# Side-chain swaps in a nanobody modelled against a Desulfovibrionaceae protein

Target sequence: MEISGQLEIGYQDDQGCFHKTFTMRLATLEDIEKAIEAAGIGASTARIRRYEWARTLTQLGSFKDEAITPEMLATLASTEFGILEDAQETLRGKLKAVSNASKNTEC

Starting nanobody (VHH, 119 residues): QLQLVESGGGLVQPGGSLRLSCEASGFTFSNYSMYWYRQAPGKQRELVAFIAADGSTGYADSVKGRFTISRDNAKNTVYLQMNSLRPEDTAIYYCAKKIYDYGGSTEYWGKGTPVTVSS

Predicted complex (target, then binder):
Amino acid sequence: MEISGQLEIGYQDDQGCFHKTFTMRLATLEDIEKAIEAAGIGASTARIRRYEWARTLTQLGSFKDEAITPEMLATLASTEFGILEDAQETLRGKLKAVSNASKNTEC
Amino acid sequence: QLQLVESGGGLVQPGGSLRLSCEASGFTFSNYSMYWYRQAPGKQRELVAFIAADGSTGYADSVKGRFTISRDNAKNTVYLQMNSLRPEDTAIYYCAKKIYDYGGSTEYWGKGTPVTVSS
Repeated sequence: MEISGQLEIGYQDDQGCFHKTFTMRLATLEDIEKAIEAAGIGASTARIRRYEWARTLTQLGSFKDEAITPEMLATLASTEFGILEDAQETLRGKLKAVSNASKNTEC
Repeated sequence: QLQLVESGGGLVQPGGSLRLSCEASGFTFSNYSMYWYRQAPGKQRELVAFIAADGSTGYADSVKGRFTISRDNAKNTVYLQMNSLRPEDTAIYYCAKKIYDYGGSTEYWGKGTPVTVSS
């Protein structure tokens, strides 16, 4: 399950183009563990969240999957945090609704 | 500053329809999800519907098939079309938006628009 959205300013690439569109999947426990490990000992919540998003963003402009790095996300304007967090929370809400609906049809 | 202004509430008979509007300002509307909540007297506020930035939607089971959420990004407005209204839909309806930052989240609510469904 994925959600799409648009950044306000976006990522500016080496050619000066701005990449604003994104697609995100929900993080798994493994994604969180890997993000914490990669962020390093004593990493701030902000750093860990950036590493987590680098794993869960499946598209940012023309970049896909592993091409989306924590270093790229480090260059985003600070106001983009709220947009990415909103997308993640909305996606979590969509999954919760799907889970609740299947209660009556579950195996 | 962020503002949310609901309108369109009123008194309606069971089976009737209303369209609520929420005009938003003070943020980049098209980048964010928008939410409708309601609160009946003596009850907790409950989620009614949401619409994400990509246009995807979700509904509470109690309103699914009867209510439709939509948005007009050019007008910074989110709508709730309420059809086949029932007395249990009686509540104050609120438009809502969460702002996230590194210190947590802040919820912003409109003043609400009251809806009464009775014969």

The target was a Desulfovibrionaceae protein listed as NA, or possibly one domain of it. The site comprised the target's helical residues Ala46, Thr79, Phe81, Gly82, Ile83, Glu85, Asp86, Glu89, Thr90 and Lys94, strand residues Ile3, Ser4 and Gln6, and loop residues Leu7 and Glu8. Numbering is sequential along each chain and follows no antibody scheme.

All structures and binding outcomes described here were computational predictions, and none was measured. In each round, swaps were made in the best nanobody so far, termed the reference, and the variant was compared with it.

## Round 1: Y100H

Tyr100 in CDR3 lay against the target's Glu85, Asp86 and Glu89. With histidine in its place, the design ranked better and became the reference. His100 kept those contacts, reached target Gly82 and formed a hydrogen bond to Asp86. The smaller ring probably placed a donor where this acidic surface could use it.

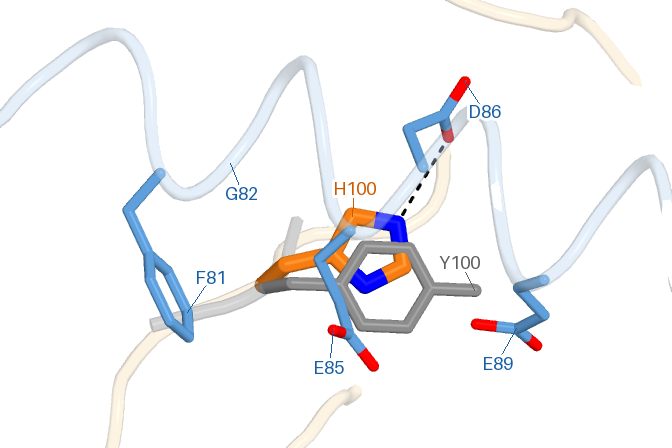
Y100H beside target Phe81, Gly82, Glu85, Asp86 and Glu89, with the old side chain gray, the new one orange and target residues blue. Only one of the repeated predictions is pictured each time, with dashes for its possible hydrogen bonds; some don't hold up in repeat predictions, and the text doesn't count them.

## Round 2: Y32H

Histidine replaced Tyr32 of CDR1, which rested on target Ile83 and Asp86. The variant scored far below the reference and was dropped. It had no reliable pose to inspect, but histidine may have been too small and polar to cover Ile83.

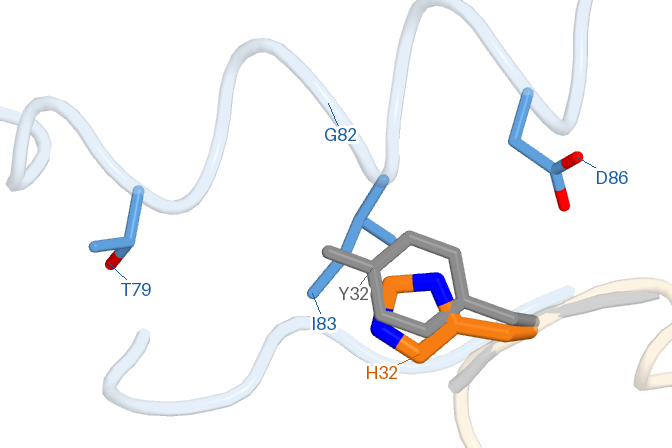
Y32H with target Thr79, Gly82, Ile83 and Asp86.

## Round 3: H100W and S105T

Both swaps fell in CDR3, where His100 was hydrogen-bonded to target Asp86 and Ser105 only grazed target Glu85 and Glu89. The pair ranked far worse and was not kept. The nanobody could not be placed with confidence. Tryptophan's bulk was a plausible cause, although neither swap was tested alone.

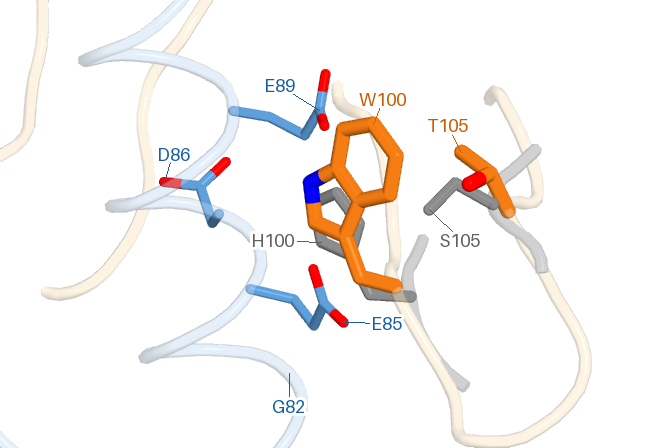
H100W and S105T with target Gly82, Glu85, Asp86 and Glu89.

## Round 4: N31K

Asn31 in CDR1, which hydrogen-bonded to the backbone of target Gln6 and touched Ile83, became lysine. The ranking was about the same, and asparagine stayed. Lys31 bonded to Gln6 and lay along target Leu7, Glu8 and Ile83, a wider reach perhaps offset by the cost of ordering a flexible side chain.

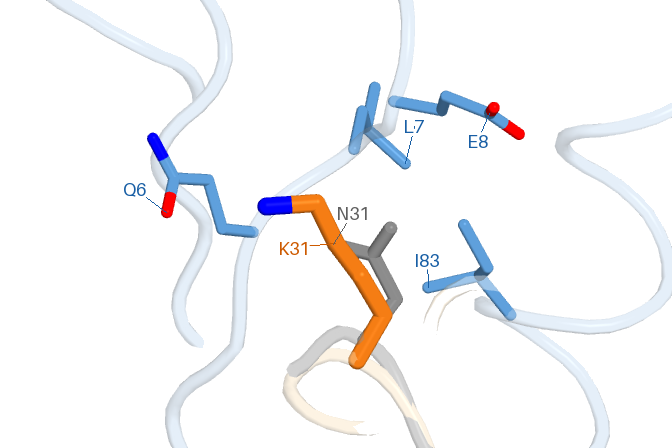
N31K with target Gln6, Leu7, Glu8 and Ile83.

## Round 5: D54Y

Asp54 in CDR2 sat against target Ser4 and hydrogen-bonded to its backbone. With tyrosine there, the modelled interface deteriorated sharply, and the swap was discarded. No dependable pose emerged. A large ring probably could not reproduce the close polar contact with the strand.

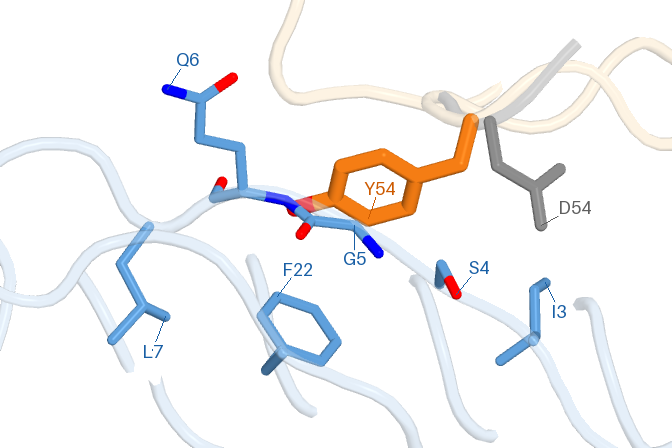
D54Y laid onto the reference pose, with target Ile3 to Leu7 and Phe22.

## Round 6: N31Y and S33T

In CDR1, Asn31 contacted target Gln6 and Ile83, while Ser33 hydrogen-bonded to target Asp86 and Thr90. The double swap scored above the reference and replaced it. Tyr31 spread over target Gln6, Leu7, Glu8 and Ile83 without the backbone bond, and Thr33 retained serine's contacts. Binder Thr28 lost its hydrogen bond to Glu8, and binder His100 left Gly82. This round alone could not apportion the gain.

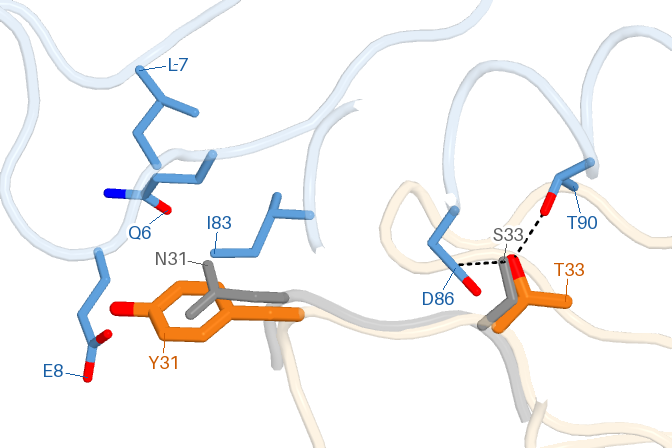
N31Y and S33T with target Gln6, Leu7, Glu8, Ile83, Asp86 and Thr90.

## Round 7: T33S

Thr33, bonded to target Asp86 and Thr90, was returned to serine. The variant ranked worse, so threonine remained. Ser33 made the same contacts, and binder Tyr35 even gained a hydrogen bond to Thr90, so the contacts did not explain the loss. Threonine's branching methyl group may have held its hydroxyl in a better orientation.

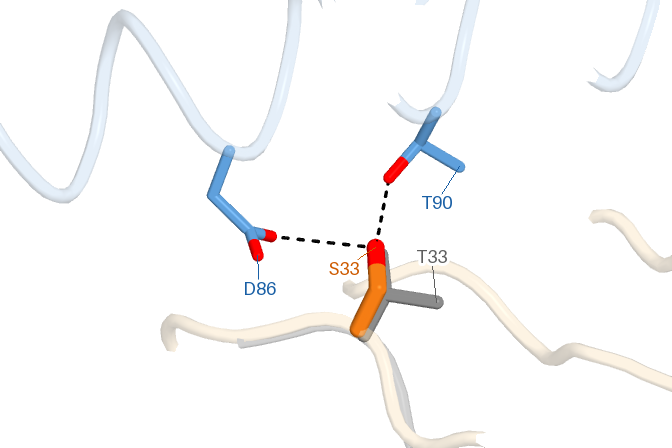
T33S with target Asp86 and Thr90.

## Round 8: Y31N

Tyr31, lying across target Gln6, Leu7, Glu8 and Ile83, was returned to asparagine. The result was roughly level with the reference, which kept tyrosine. Asn31 recovered the Gln6 backbone bond, and binder Thr28 and His100 regained target Glu8 and Gly82, respectively. The two arrangements seemed equivalent, pointing to Thr33 as the source of the gain in round 6.

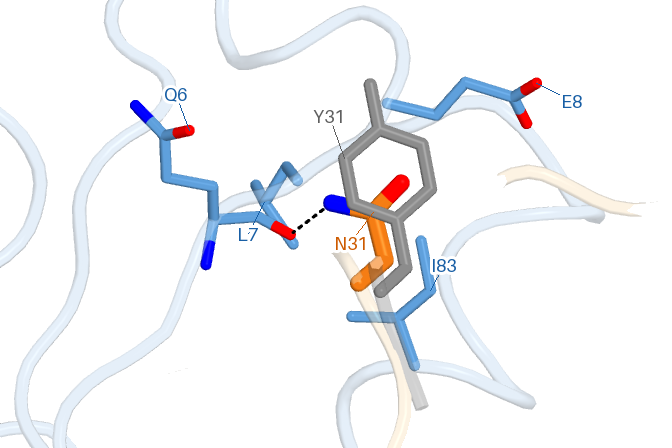
Y31N with target Gln6, Leu7, Glu8 and Ile83.

## Round 9: Y32T and Y35F

Two CDR1 tyrosines were swapped: Tyr32, which covered target Ile83 and Asp86, and Tyr35, which only brushed target Thr90. The design ranked far worse and was set aside, with no trustworthy pose. Loss of the Tyr32 ring would fit round 2, but a contribution from Y35F could not be excluded.

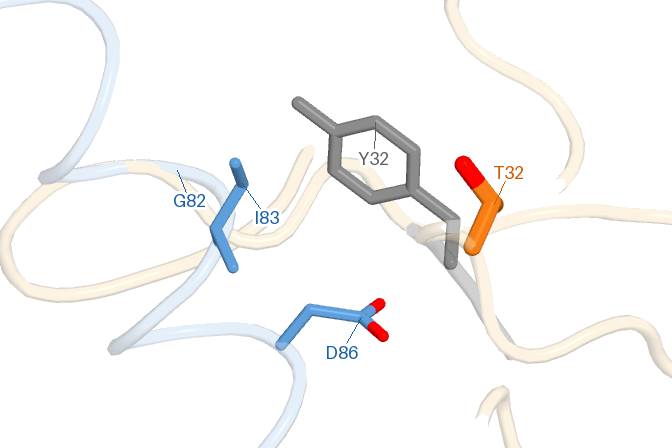
Y32T laid onto the reference pose, with target Gly82, Ile83 and Asp86.

## Round 10: D54Y

Tyrosine replaced Asp54, the partner of target Ser4, this time alongside Tyr31 and Thr33. The variant scored far below the reference and was dropped. Its placement was again uncertain, suggesting a mismatch at the strand that the CDR1 swaps did not relieve.

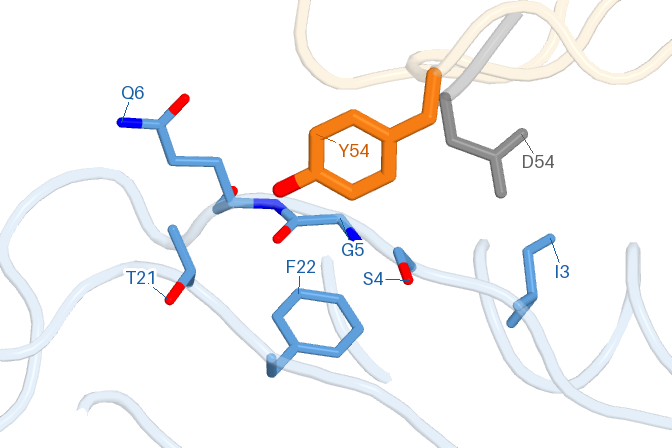
D54Y laid onto the reference pose, with target Ile3 to Gln6, Thr21 and Phe22.

## Round 11: D101G

Asp101 in CDR3, in marginal contact with target Phe81, became glycine. The ranking hardly moved, and aspartate was retained. Gly101 was equally peripheral, while binder His100 gained contact with target Gly82 and lost it with Glu89. The Asp101 side chain apparently contributed little.

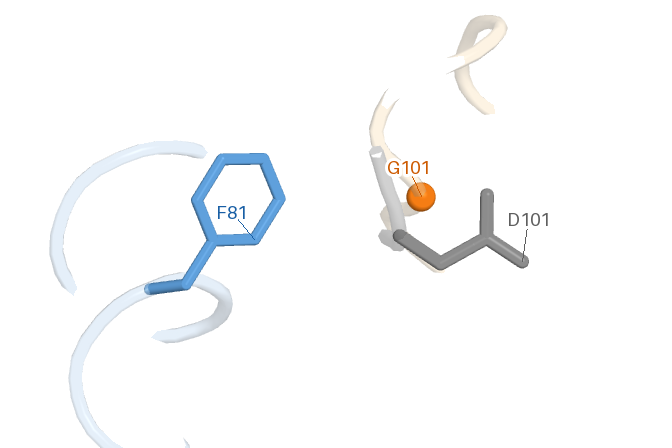
D101G with target Phe81.

## Round 12: K98F and H100Y

In CDR3, Lys98 formed a salt bridge with target Glu89, and His100 hydrogen-bonded to target Asp86. The modelled interface deteriorated when both were swapped, and the reference stood. Phe98 only skimmed Asp86, and Tyr100 lay on target Glu85, Asp86 and Glu89 without the hydrogen bond. Lost polar pairing with the acidic helix was the likely cause, consistent with round 1, though the share of K98F was not isolated.

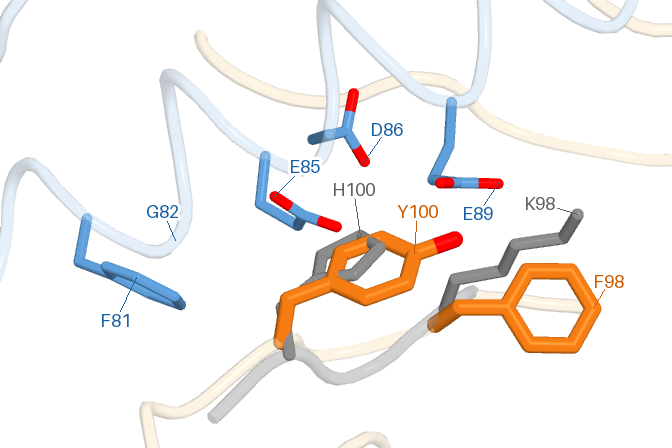
K98F and H100Y with target Phe81, Gly82, Glu85, Asp86 and Glu89.

## Round 13: D54N and Y102F

Asp54 bonded to the backbone of target Ser4, and Tyr102 in CDR3 rested on target Ala46 and Phe81. Together the swaps ranked far worse, and neither was kept. Asn54 preserved the backbone bond and also bonded to the Ser4 side chain, and Phe102 kept tyrosine's contacts, but binder Ser56 lost its hydrogen bond to target Lys94. These modest differences did not readily explain so large a drop. Removing a negative charge in the loop facing Lys94 may have mattered, but the swaps were not separated.

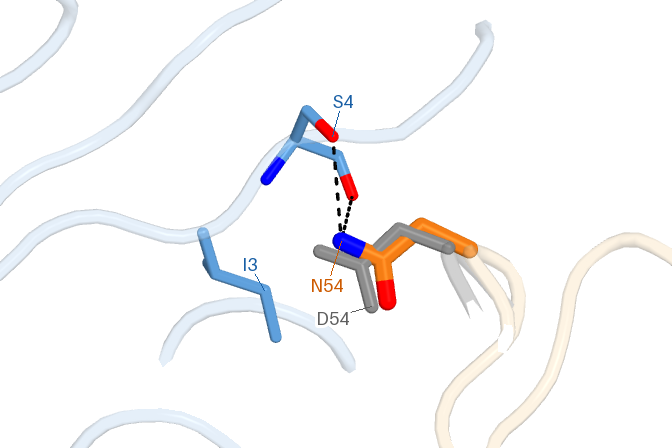
D54N with target Ile3 and Ser4.

## Round 14: Y102I

Isoleucine replaced Tyr102 at the patch formed by target Ala46 and Phe81. The variant scored about level with the reference and was not adopted. Ile102 touched only Phe81, suggesting that neither the ring nor the Ala46 contact was essential.

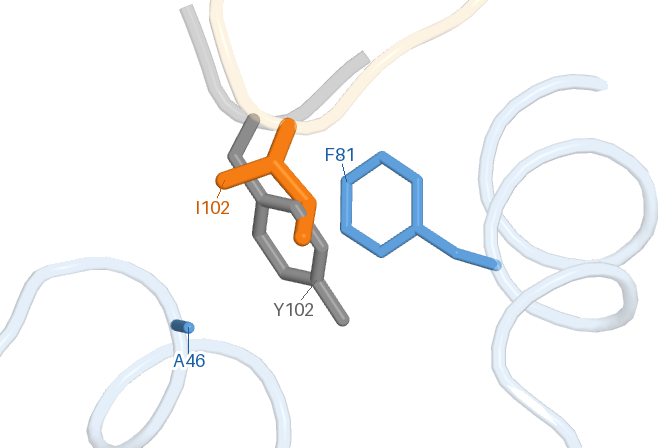
Y102I with target Ala46 and Phe81.

## Round 15: Y31S

Tyr31, which spanned target Gln6, Leu7, Glu8 and Ile83, became serine. The modelled interface improved, and this design became the reference. Ser31 hydrogen-bonded to the Gln6 backbone and touched Ile83. Binder Thr28 regained its bond to Glu8, and binder Tyr32 and His100 both met target Gly82.

Asparagine had restored most of these contacts in round 8 without a gain, so the backbone bond was not a sufficient explanation. The smaller serine may have let CDR1 settle closer, as the added Tyr32 contact suggested.

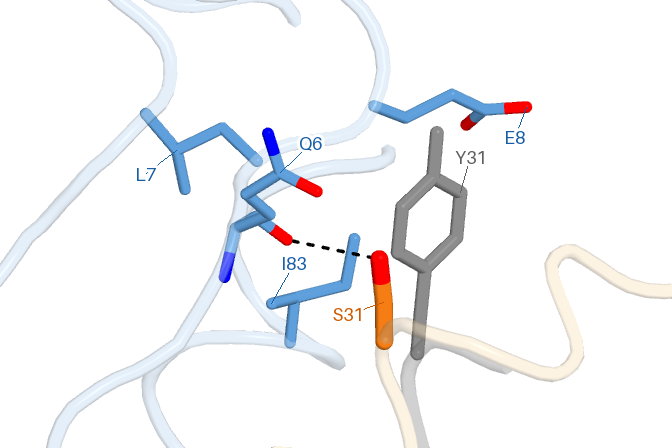
Y31S with target Gln6, Leu7, Glu8 and Ile83.

## Round 16: T33K

Lysine replaced Thr33, which bonded to target Asp86 through both backbone and side chain, and also to Thr90. The variant ranked far worse and was discarded. Lys33 made only glancing contact with target Asp86 and Glu89, and the pose shifted. Binder Thr28 and Tyr32 made new bonds to target Glu8, while Tyr32 left Gly82 and Asp86 and binder Phe50 left Thr90. Despite its complementary charge, lysine was probably too long for this position.

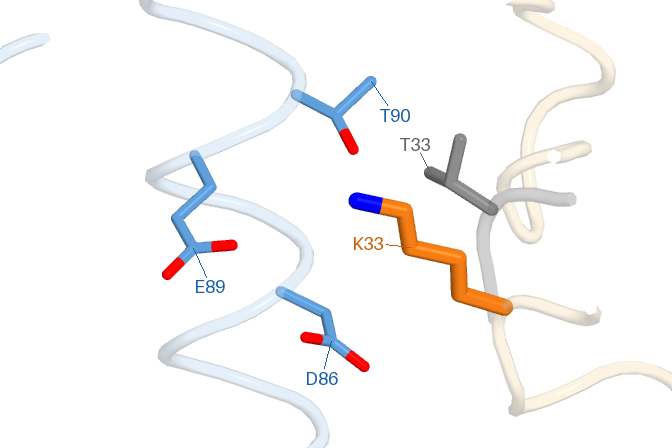
T33K with target Asp86, Glu89 and Thr90.

## Round 17: Y102V

Tyr102, on target Ala46 and Phe81, was shortened to valine. The ranking was essentially unchanged, and tyrosine stayed. Val102 touched both residues as well as target Thr45, so a small nonpolar group appeared to suffice.

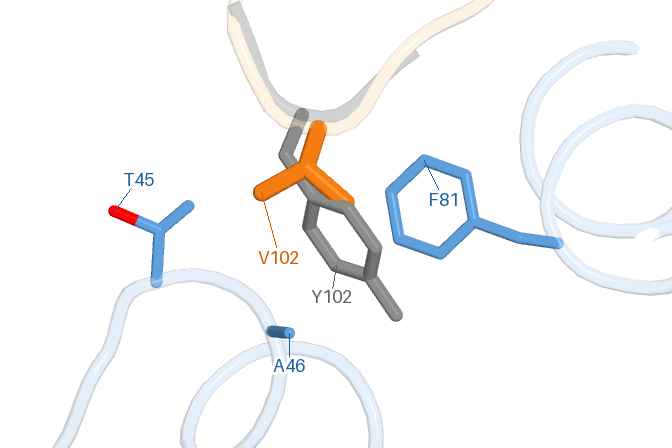
Y102V with target Thr45, Ala46 and Phe81.

## Round 18: Y102L

Leucine took the place of Tyr102 against target Ala46 and Phe81. It scored on a par with the reference and was not carried forward. Leu102 kept both contacts, consistent with a patch that accepted varied hydrophobic shapes.

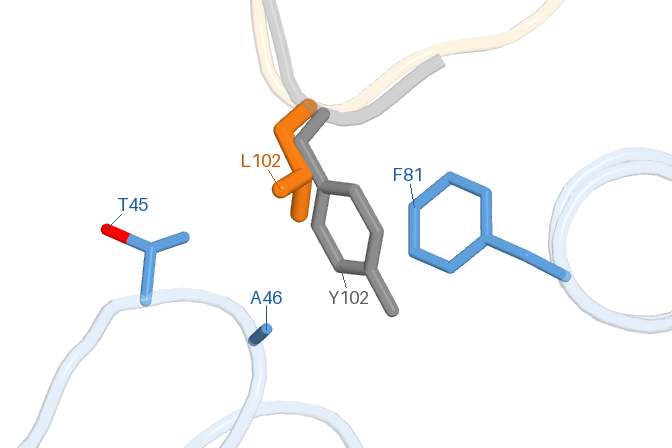
Y102L with target Thr45, Ala46 and Phe81.

## The resulting design

The best design overall came from round 15 and differed from the start by N31S, S33T and Y100H. It ranked far better than the starting nanobody, and its interface was predicted with confidence.

Final sequence: QLQLVESGGGLVQPGGSLRLSCEASGFTFSSYTMYWYRQAPGKQRELVAFIAADGSTGYADSVKGRFTISRDNAKNTVYLQMNSLRPEDTAIYYCAKKIHDYGGSTEYWGKGTPVTVSS

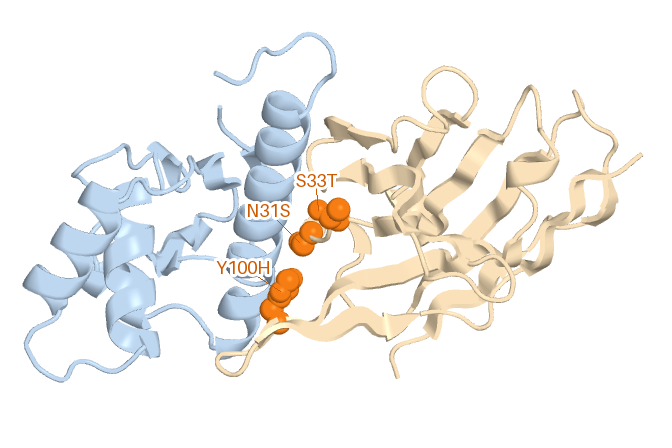
The whole final complex, with the target pale blue, the binder pale orange and side chains that differ from the start as orange spheres.

## What the predictions favored

The predictions favored compact hydrogen-bonding side chains around target Asp86. Threonine ranked above serine at binder position 33, and histidine above tyrosine at 100. Beside them, binder Tyr32 covered target Ile83, and binder Lys98 paired with target Glu89.

Toward the target's strand, small polar serine did best at binder position 31, where asparagine, lysine and tyrosine were roughly equivalent. Every variant lacking binder Asp54, the partner of target Ser4, ranked far worse. Binder Thr28, Phe50 and Ser56 added contacts with target Glu8, Thr90 and Lys94 but were never varied. The CDR3 periphery was more permissive: position 101 tolerated glycine, and 102 accepted tyrosine, isoleucine, valine or leucine.

The swaps to avoid for predicted binding were histidine at 32, lysine at 33 and tyrosine at 54. The pairs H100W with S105T, Y32T with Y35F, K98F with H100Y, and D54N with Y102F were also disfavored, although their effects could not be assigned to a single swap.